The target is the crossover junction endodeoxyribonuclease RusA.

Target sequence: MTQIFIAGNVPSSKNSKRIARIKNKRGNIVATRLINSEVVEKYLKTYAFQWHFAGNVAEFHRQIKGKEKPYRIGFYFIRDSRRKFDYINAMQLPCDLMVKAGWIDDDNANEIIPVCLGYEVDKGNAGVRIEVLE

Starting minibinder: MKEKLKKSIEVIETFAKMGERSLKEVVKNNIGYLPEELRTKEGIKKYLKENEPELVDVLKEAAKEKPELKKYVNIMYILYELATQ

Computed backbone of the complex, before any changes:
Amino acid sequence: MTQIFIAGNVPSSKNSKRIARIKNKRGNIVATRLINSEVVEKYLKTYAFQWHFAGNVAEFHRQIKGKEKPYRIGFYFIRDSRRKFDYINAMQLPCDLMVKAGWIDDDNANEIIPVCLGYEVDKGNAGVRIEVLE
Amino acid sequence: MKEKLKKSIEVIETFAKMGERSLKEVVKNNIGYLPEELRTKEGIKKYLKENEPELVDVLKEAAKEKPELKKYVNIMYILYELATQ
Repeated sequence: MTQIFIAGNVPSSKNSKRIARIKNKRGNIVATRLINSEVVEKYLKTYAFQWHFAGNVAEFHRQIKGKEKPYRIGFYFIRDSRRKFDYINAMQLPCDLMVKAGWIDDDNANEIIPVCLGYEVDKGNAGVRIEVLE
Repeated sequence: MKEKLKKSIEVIETFAKMGERSLKEVVKNNIGYLPEELRTKEGIKKYLKENEPELVDVLKEAAKEKPELKKYVNIMYILYELATQ
């Protein structure tokens, strides 16, 4: 059984959004928007394309075949350092990316139950392993 | 300095920090979803040269700027093709 692996240390996203103030030529604020944090933006630019790989999407759909919603989705994190992180919050960005890339229809409680399977530290193999649980 | 070249070097350096094992696992898991002629470095490079020549040029220049990243350039060709299928 092939495990799904997405390379790249997943940001702990307790502050995954920040406020951006958009200014006109005079320096006055004309709009306020919620945008991703700098850490999340760097992750998206560098690693997010893997979430769209047909092989990953197809393997996930193979794993949910014959199962009923909500799908139990296990996340196992491989960290690039021993720095403390909130692994519960770390599942948020993966779930958002799975919706955007078409793995799942939405990430609400009727659709999925995310399950943290734990973590390890391995600089040479940082990423996240994803599997559909029974 | 070209903005595109600077971004390409940054991406390659980030992949280098992740480690070669992570990148090899990603390629191993996904390369079978490419057409057979694109499952080699030579095949992907030829395809990209014909269809995305600017990308090939930028990646070649990135390897010249930072020769220690040269081994990751071929992996970048594979990853780019996987992303565009």

Every structure and change in binding here is computed by a model, not measured.

## Step 1: Ser22Thr

The modeled complex suggests that Ser22Thr, in binder helix 2, loosens binding. Serine rests against the target's Phe5 and hydrogen-bonds to its Asn125 and Gly124 backbone. With threonine, the binder cannot be placed reliably, perhaps because the extra methyl group crowds this spot. The starting design remains our parent sequence.

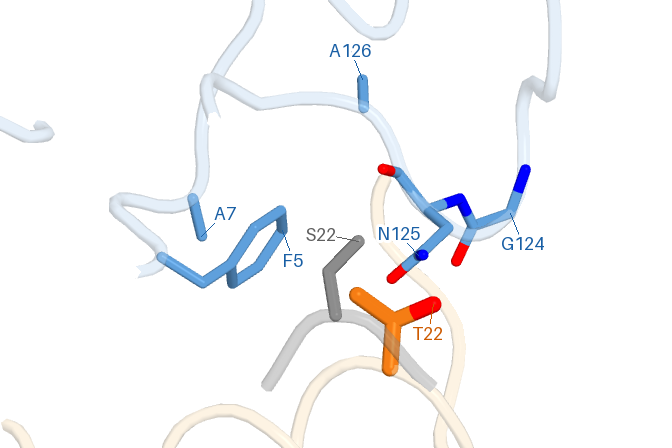
Ser22Thr overlaid on the earlier pose, with the old side chain gray, the new one orange, and target residues including Phe5, Gly124 and Asn125 blue. Dashes in these pictures mark polar contacts in a single prediction; some don't hold up in repeat predictions, and the text doesn't count them.

## Step 2: Ser22Ala and Asn29Gln

With Ser22Ala and Asn29Gln, interaction is predicted to be strongly favored. Alanine gives up serine's side-chain hydrogen bonds but nestles against target Phe5 and Asn125. Binder Asn29 only grazes the target, whereas glutamine, one carbon longer, lies against its Ile4 and Phe5 and hydrogen-bonds to Asn56 and the Phe5 backbone. That reach plausibly helps, though we cannot divide the credit. Both swaps enter the parent sequence.

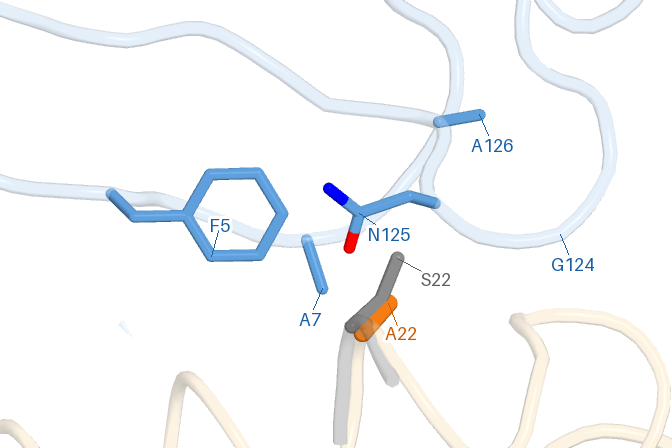
Ser22Ala beside target Phe5, Gly124 and Asn125.

## Step 3: Leu79Val

Leu79Val greatly weakens predicted binding. From binder helix 5, leucine reaches the ring of target Phe49, while valine makes no lasting contact. It seems too short to cover this hydrophobic surface, so we keep leucine.

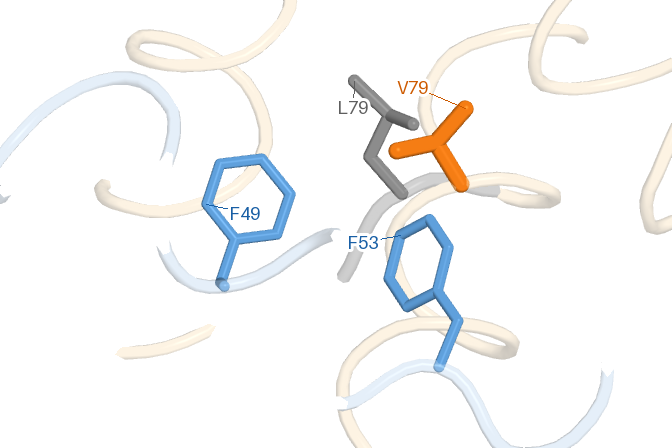
Leu79Val with target Phe49 and Phe53.

## Step 4: Phe15Tyr and Met18Tyr

The model suggests that Phe15Tyr with Met18Tyr binds far more loosely than the parent sequence. In binder helix 1, Phe15 meets target Phe49, and Met18 meets target Ala7 and Tyr47. The two tyrosines yield no dependable pose. Their added bulk and polar hydroxyls may suit these contacts poorly, and neither is kept.

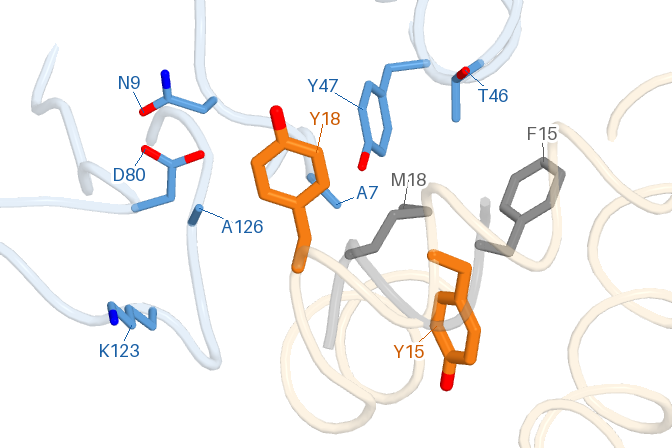
Met18Tyr and Phe15Tyr with target Ala7, Thr46 and Tyr47.

## Step 5: Ala22Thr and Leu79Ile

Under Ala22Thr and Leu79Ile, interaction is expected to be strongly disfavored. Threonine adds a hydrogen bond to target Asn125, and isoleucine touches target Phe53 instead of Phe49. Other contacts appear too, but binder Gln29 no longer rests on target Phe5, nor binder Leu82 on Phe53. Both newcomers branch close to the backbone, which may disturb the fit. We drop the pair.

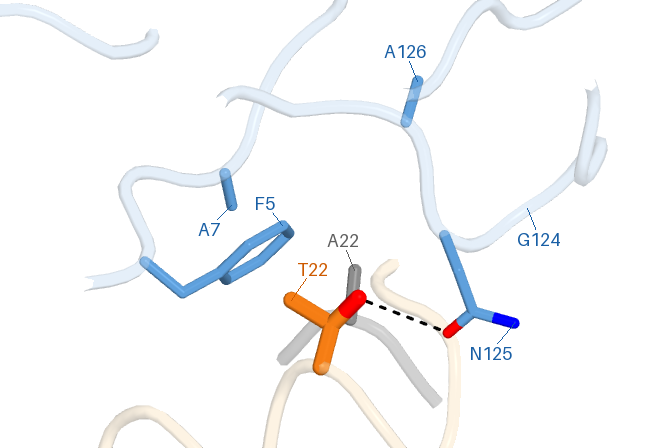
Ala22Thr near target Phe5, Gly124 and Asn125.

## Step 6: Met18Leu and Ala22Tyr

Together, Met18Leu and Ala22Tyr sharply weaken modeled binding. Leucine holds target Ala7 but loses Tyr47, and tyrosine holds target Phe5 but loses Asn125. The binder shifts, breaking the salt bridges from its Arg21 and Glu25 to target Asp122 and Arg129. A ring replacing a methyl could force that movement, though the leucine may contribute. The parent sequence stands.

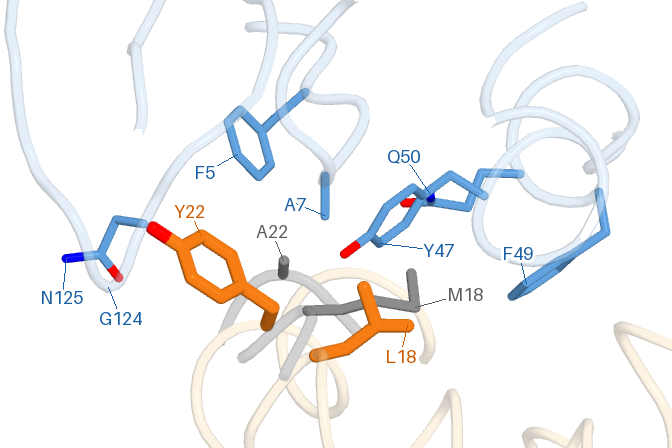
Ala22Tyr and Met18Leu near target Phe5, Ala7 and Tyr47, with the old binder overlaid on the new pose.

## Step 7: Asn30Val and Leu79Asn

Modeling Asn30Val with Leu79Asn points to much looser binding. Binder Asn30 and Leu79 originally lean on target Phe53 and Phe49, respectively, and the variant has no trustworthy placement. Putting a polar amide where leucine covers an aromatic ring is probably costly, but valine may hurt as well. Neither carries forward.

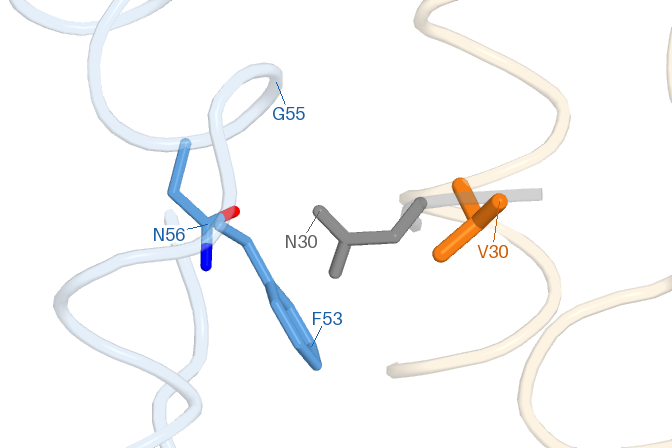
Asn30Val with target Phe53, Gly55 and Asn56.

## Step 8: Leu79Ile

With Leu79Ile alone, interaction is predicted to be disfavored. Isoleucine still touches target Phe49 and matches leucine in size and hydrophobic character, so the difference presumably lies in where the side chain branches. Leucine stays.

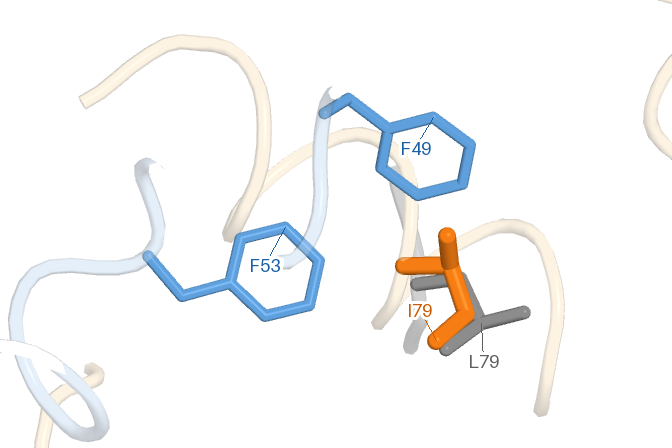
Leu79Ile beside target Phe49 and Phe53.

## Step 9: Ala22Arg and Leu82Glu

Ala22Arg with Leu82Glu severely weakens computed binding. Binder Ala22 sits against target Phe5 and Asn125, and binder Leu82 against target Phe53. With both positions charged, no convincing pose emerges. Arginine may be too large, and glutamate is an unlikely partner for a nonpolar ring. We discard both.

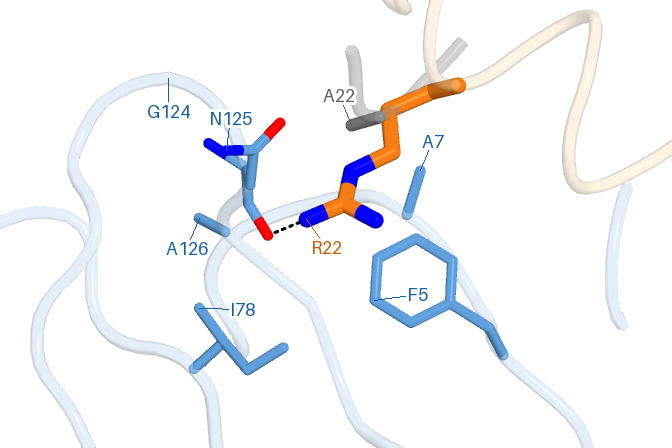
Ala22Arg among target Phe5, Ile78 and Asn125.

## Step 10: Lys66Arg

The modeled complex suggests that Lys66Arg tightens binding greatly. Yet neither side chain at this binder loop position holds on to the target. Elsewhere, binder Val26 gains contact with target Phe53, binder Asn30 hydrogen-bonds to the target's Asn56 backbone, and binder Tyr80 takes over target Phe49 from Leu79. Binder Leu82 leaves Phe53. The effect looks indirect, and the contacts don't tell us how arginine causes it. Lys66Arg joins the parent sequence.

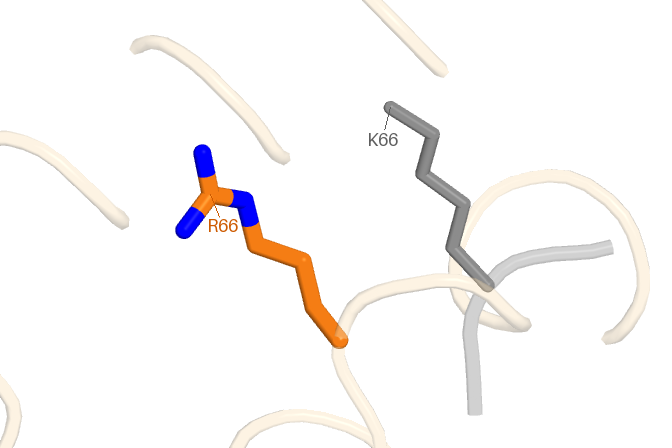
Lys66Arg, with the old binder overlaid on the new pose and no target residue near enough to draw.

## Step 11: Asn30Tyr

Under Asn30Tyr, interaction is expected to be heavily disfavored. Tyrosine still meets target Phe53, but loses asparagine's hydrogen bonds to the side chain and backbone of target Asn56. Binder Val26 and Tyr80 also lose their aromatic partners. Although binder Tyr33 picks up Asn56, the compact amide seems to fit better, and we retain it.

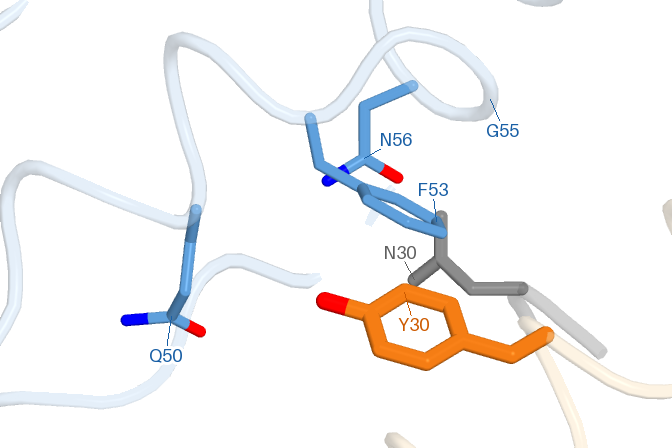
Asn30Tyr near target Phe53, Gly55 and Asn56.

## Step 12: Met76Gln

Met76Gln greatly weakens predicted binding. Neither residue steadily touches the target, but farther along binder helix 5, Tyr80 loses target Phe49 and Ala83 loses target His52, while Leu82 regains target Phe53. Methionine may help position this helix in a way polar glutamine cannot. The parent sequence is unchanged.

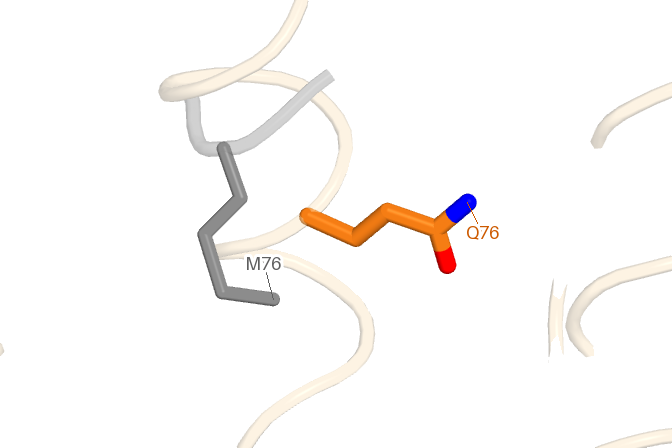
Met76Gln, with no target residue close enough to show.

## Step 13: Phe15Tyr

The model indicates that Phe15Tyr by itself makes binding far looser. The ring still meets target Phe49, but binder Tyr80 and Ala83 lose target Phe49 and His52, and binder Asn30 loses its bond to the target's Asn56 backbone. A single hydroxyl apparently unsettles the surrounding packing, so phenylalanine stays.

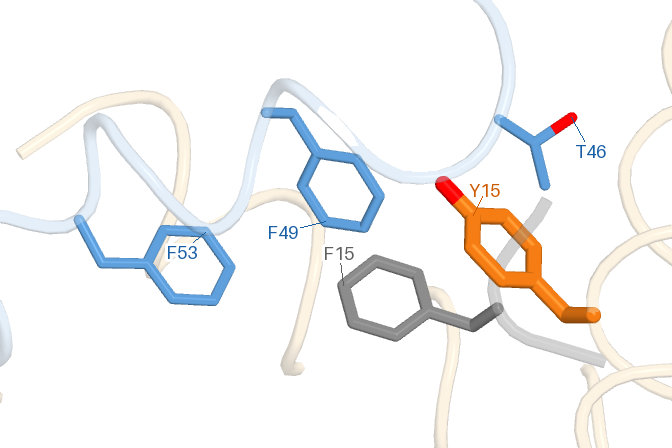
Phe15Tyr with target Thr46, Phe49 and Phe53.

## Step 14: Ala83Gln

With Ala83Gln, interaction is predicted to be strongly disfavored. Alanine tucks against target His52 and Phe53. Glutamine instead reaches target Phe49, which binder Tyr80 gives up, and binder Met18 leaves target Ala7. A long polar chain probably cannot sit where the methyl does, and we keep alanine.

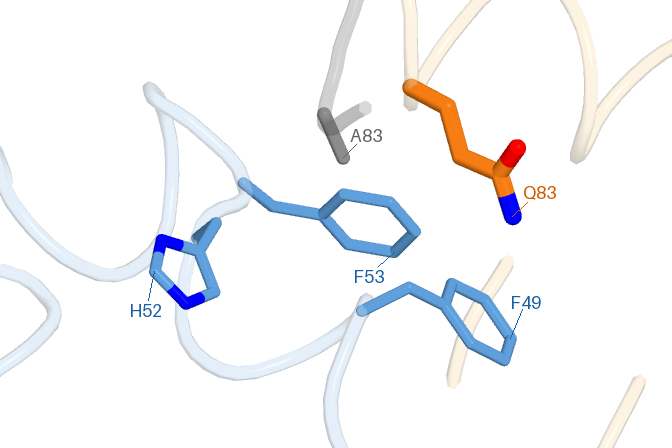
Ala83Gln beside target Phe49, His52 and Phe53.

## Step 15: Glu25Leu

Glu25Leu leaves modeled binding about the same. Leucine preserves the contact with target Phe5 but sacrifices the salt bridge to target Arg129. Either that bridge contributes little, or hydrophobic packing compensates. With no clear gain, the parent sequence keeps glutamate.

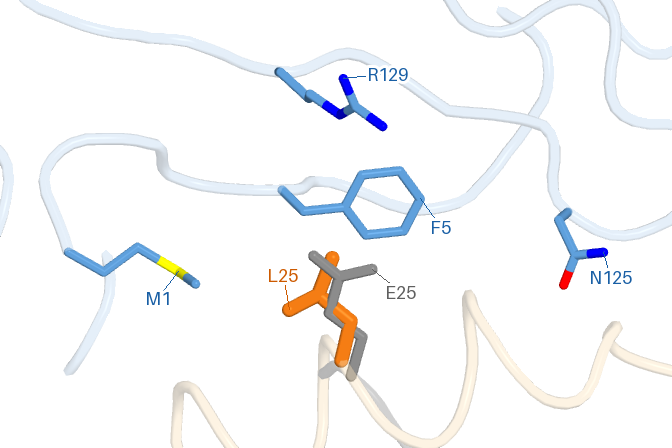
Glu25Leu near target Phe5, Asn125 and Arg129.

## Step 16: Lys17Leu

The modeled complex suggests that Lys17Leu loosens binding sharply. Lysine, in binder helix 1, has no stable target partner, and leucine merely brushes target Lys42. Binder Asn30, Tyr33 and Tyr80 each lose a contact elsewhere, for reasons the local contacts don't explain. We leave this swap behind.

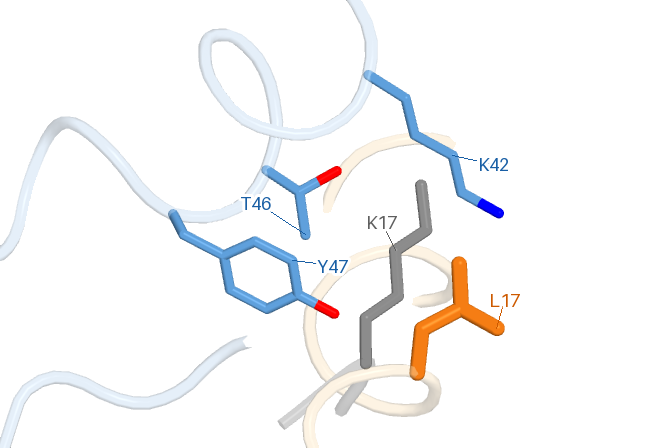
Lys17Leu with target Lys42, Thr46 and Tyr47.

## Step 17: Gln29Thr and Ala83Leu

Under Gln29Thr and Ala83Leu, interaction is expected to be greatly disfavored. Threonine only skims target Gln3 and Asn56, losing glutamine's hydrogen bonds and its hold on target Ile4 and Phe5. Leucine keeps target Phe53 but loses His52. One side chain may be too short and the other too bulky, and neither is adopted.

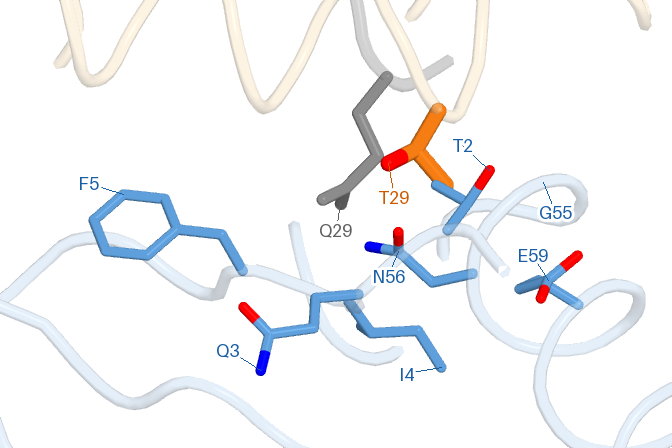
Gln29Thr near target Gln3, Ile4, Phe5 and Asn56.

## What RusA wants from a binder

Our best design carries Ser22Ala, Asn29Gln and Lys66Arg. Its interface is confidently modeled, and it is predicted to bind far better than the start.

Final sequence: MKEKLKKSIEVIETFAKMGERALKEVVKQNIGYLPEELRTKEGIKKYLKENEPELVDVLKEAAKERPELKKYVNIMYILYELATQ

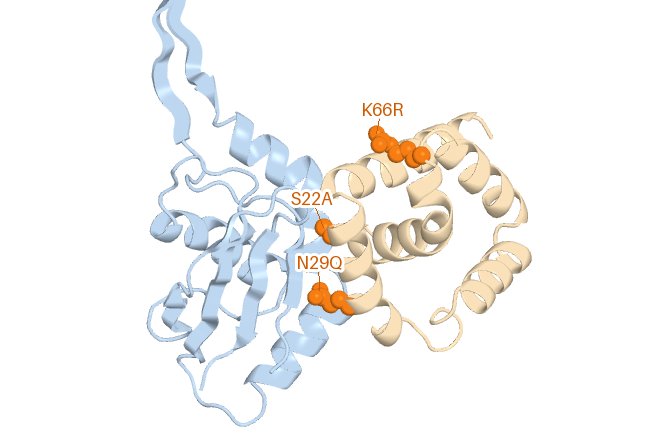
The final complex, with the target pale blue, the binder pale orange, and side chains that differ from the start as orange spheres.

The predictions favor a binder that covers the target's Phe5, Phe49 and Phe53 with closely fitting side chains. On binder helix 2, that means a small residue at 22, with Val26 nearby, and amides at 29 and 30: glutamine to reach the target's Phe5 backbone and asparagine to bond with its Asn56. Binder Arg21 pairs with target Asp122, while position 25 accepts glutamate or leucine.

On binder helices 1 and 5, they favor Phe15 and Tyr80 against target Phe49, Met18 against target Ala7, Leu79 against target Phe53, and a small Ala83 beside target His52 and Phe53. Away from direct contact, they prefer binder Arg66, Met76 and Lys17.

They argue against branching or bulk at binder position 22, tyrosine at 15 or 30, valine or isoleucine at 79, and longer side chains at 83. The lessons for positions 18 and 29, and several for 22, rest on paired swaps, so we should treat them with more caution.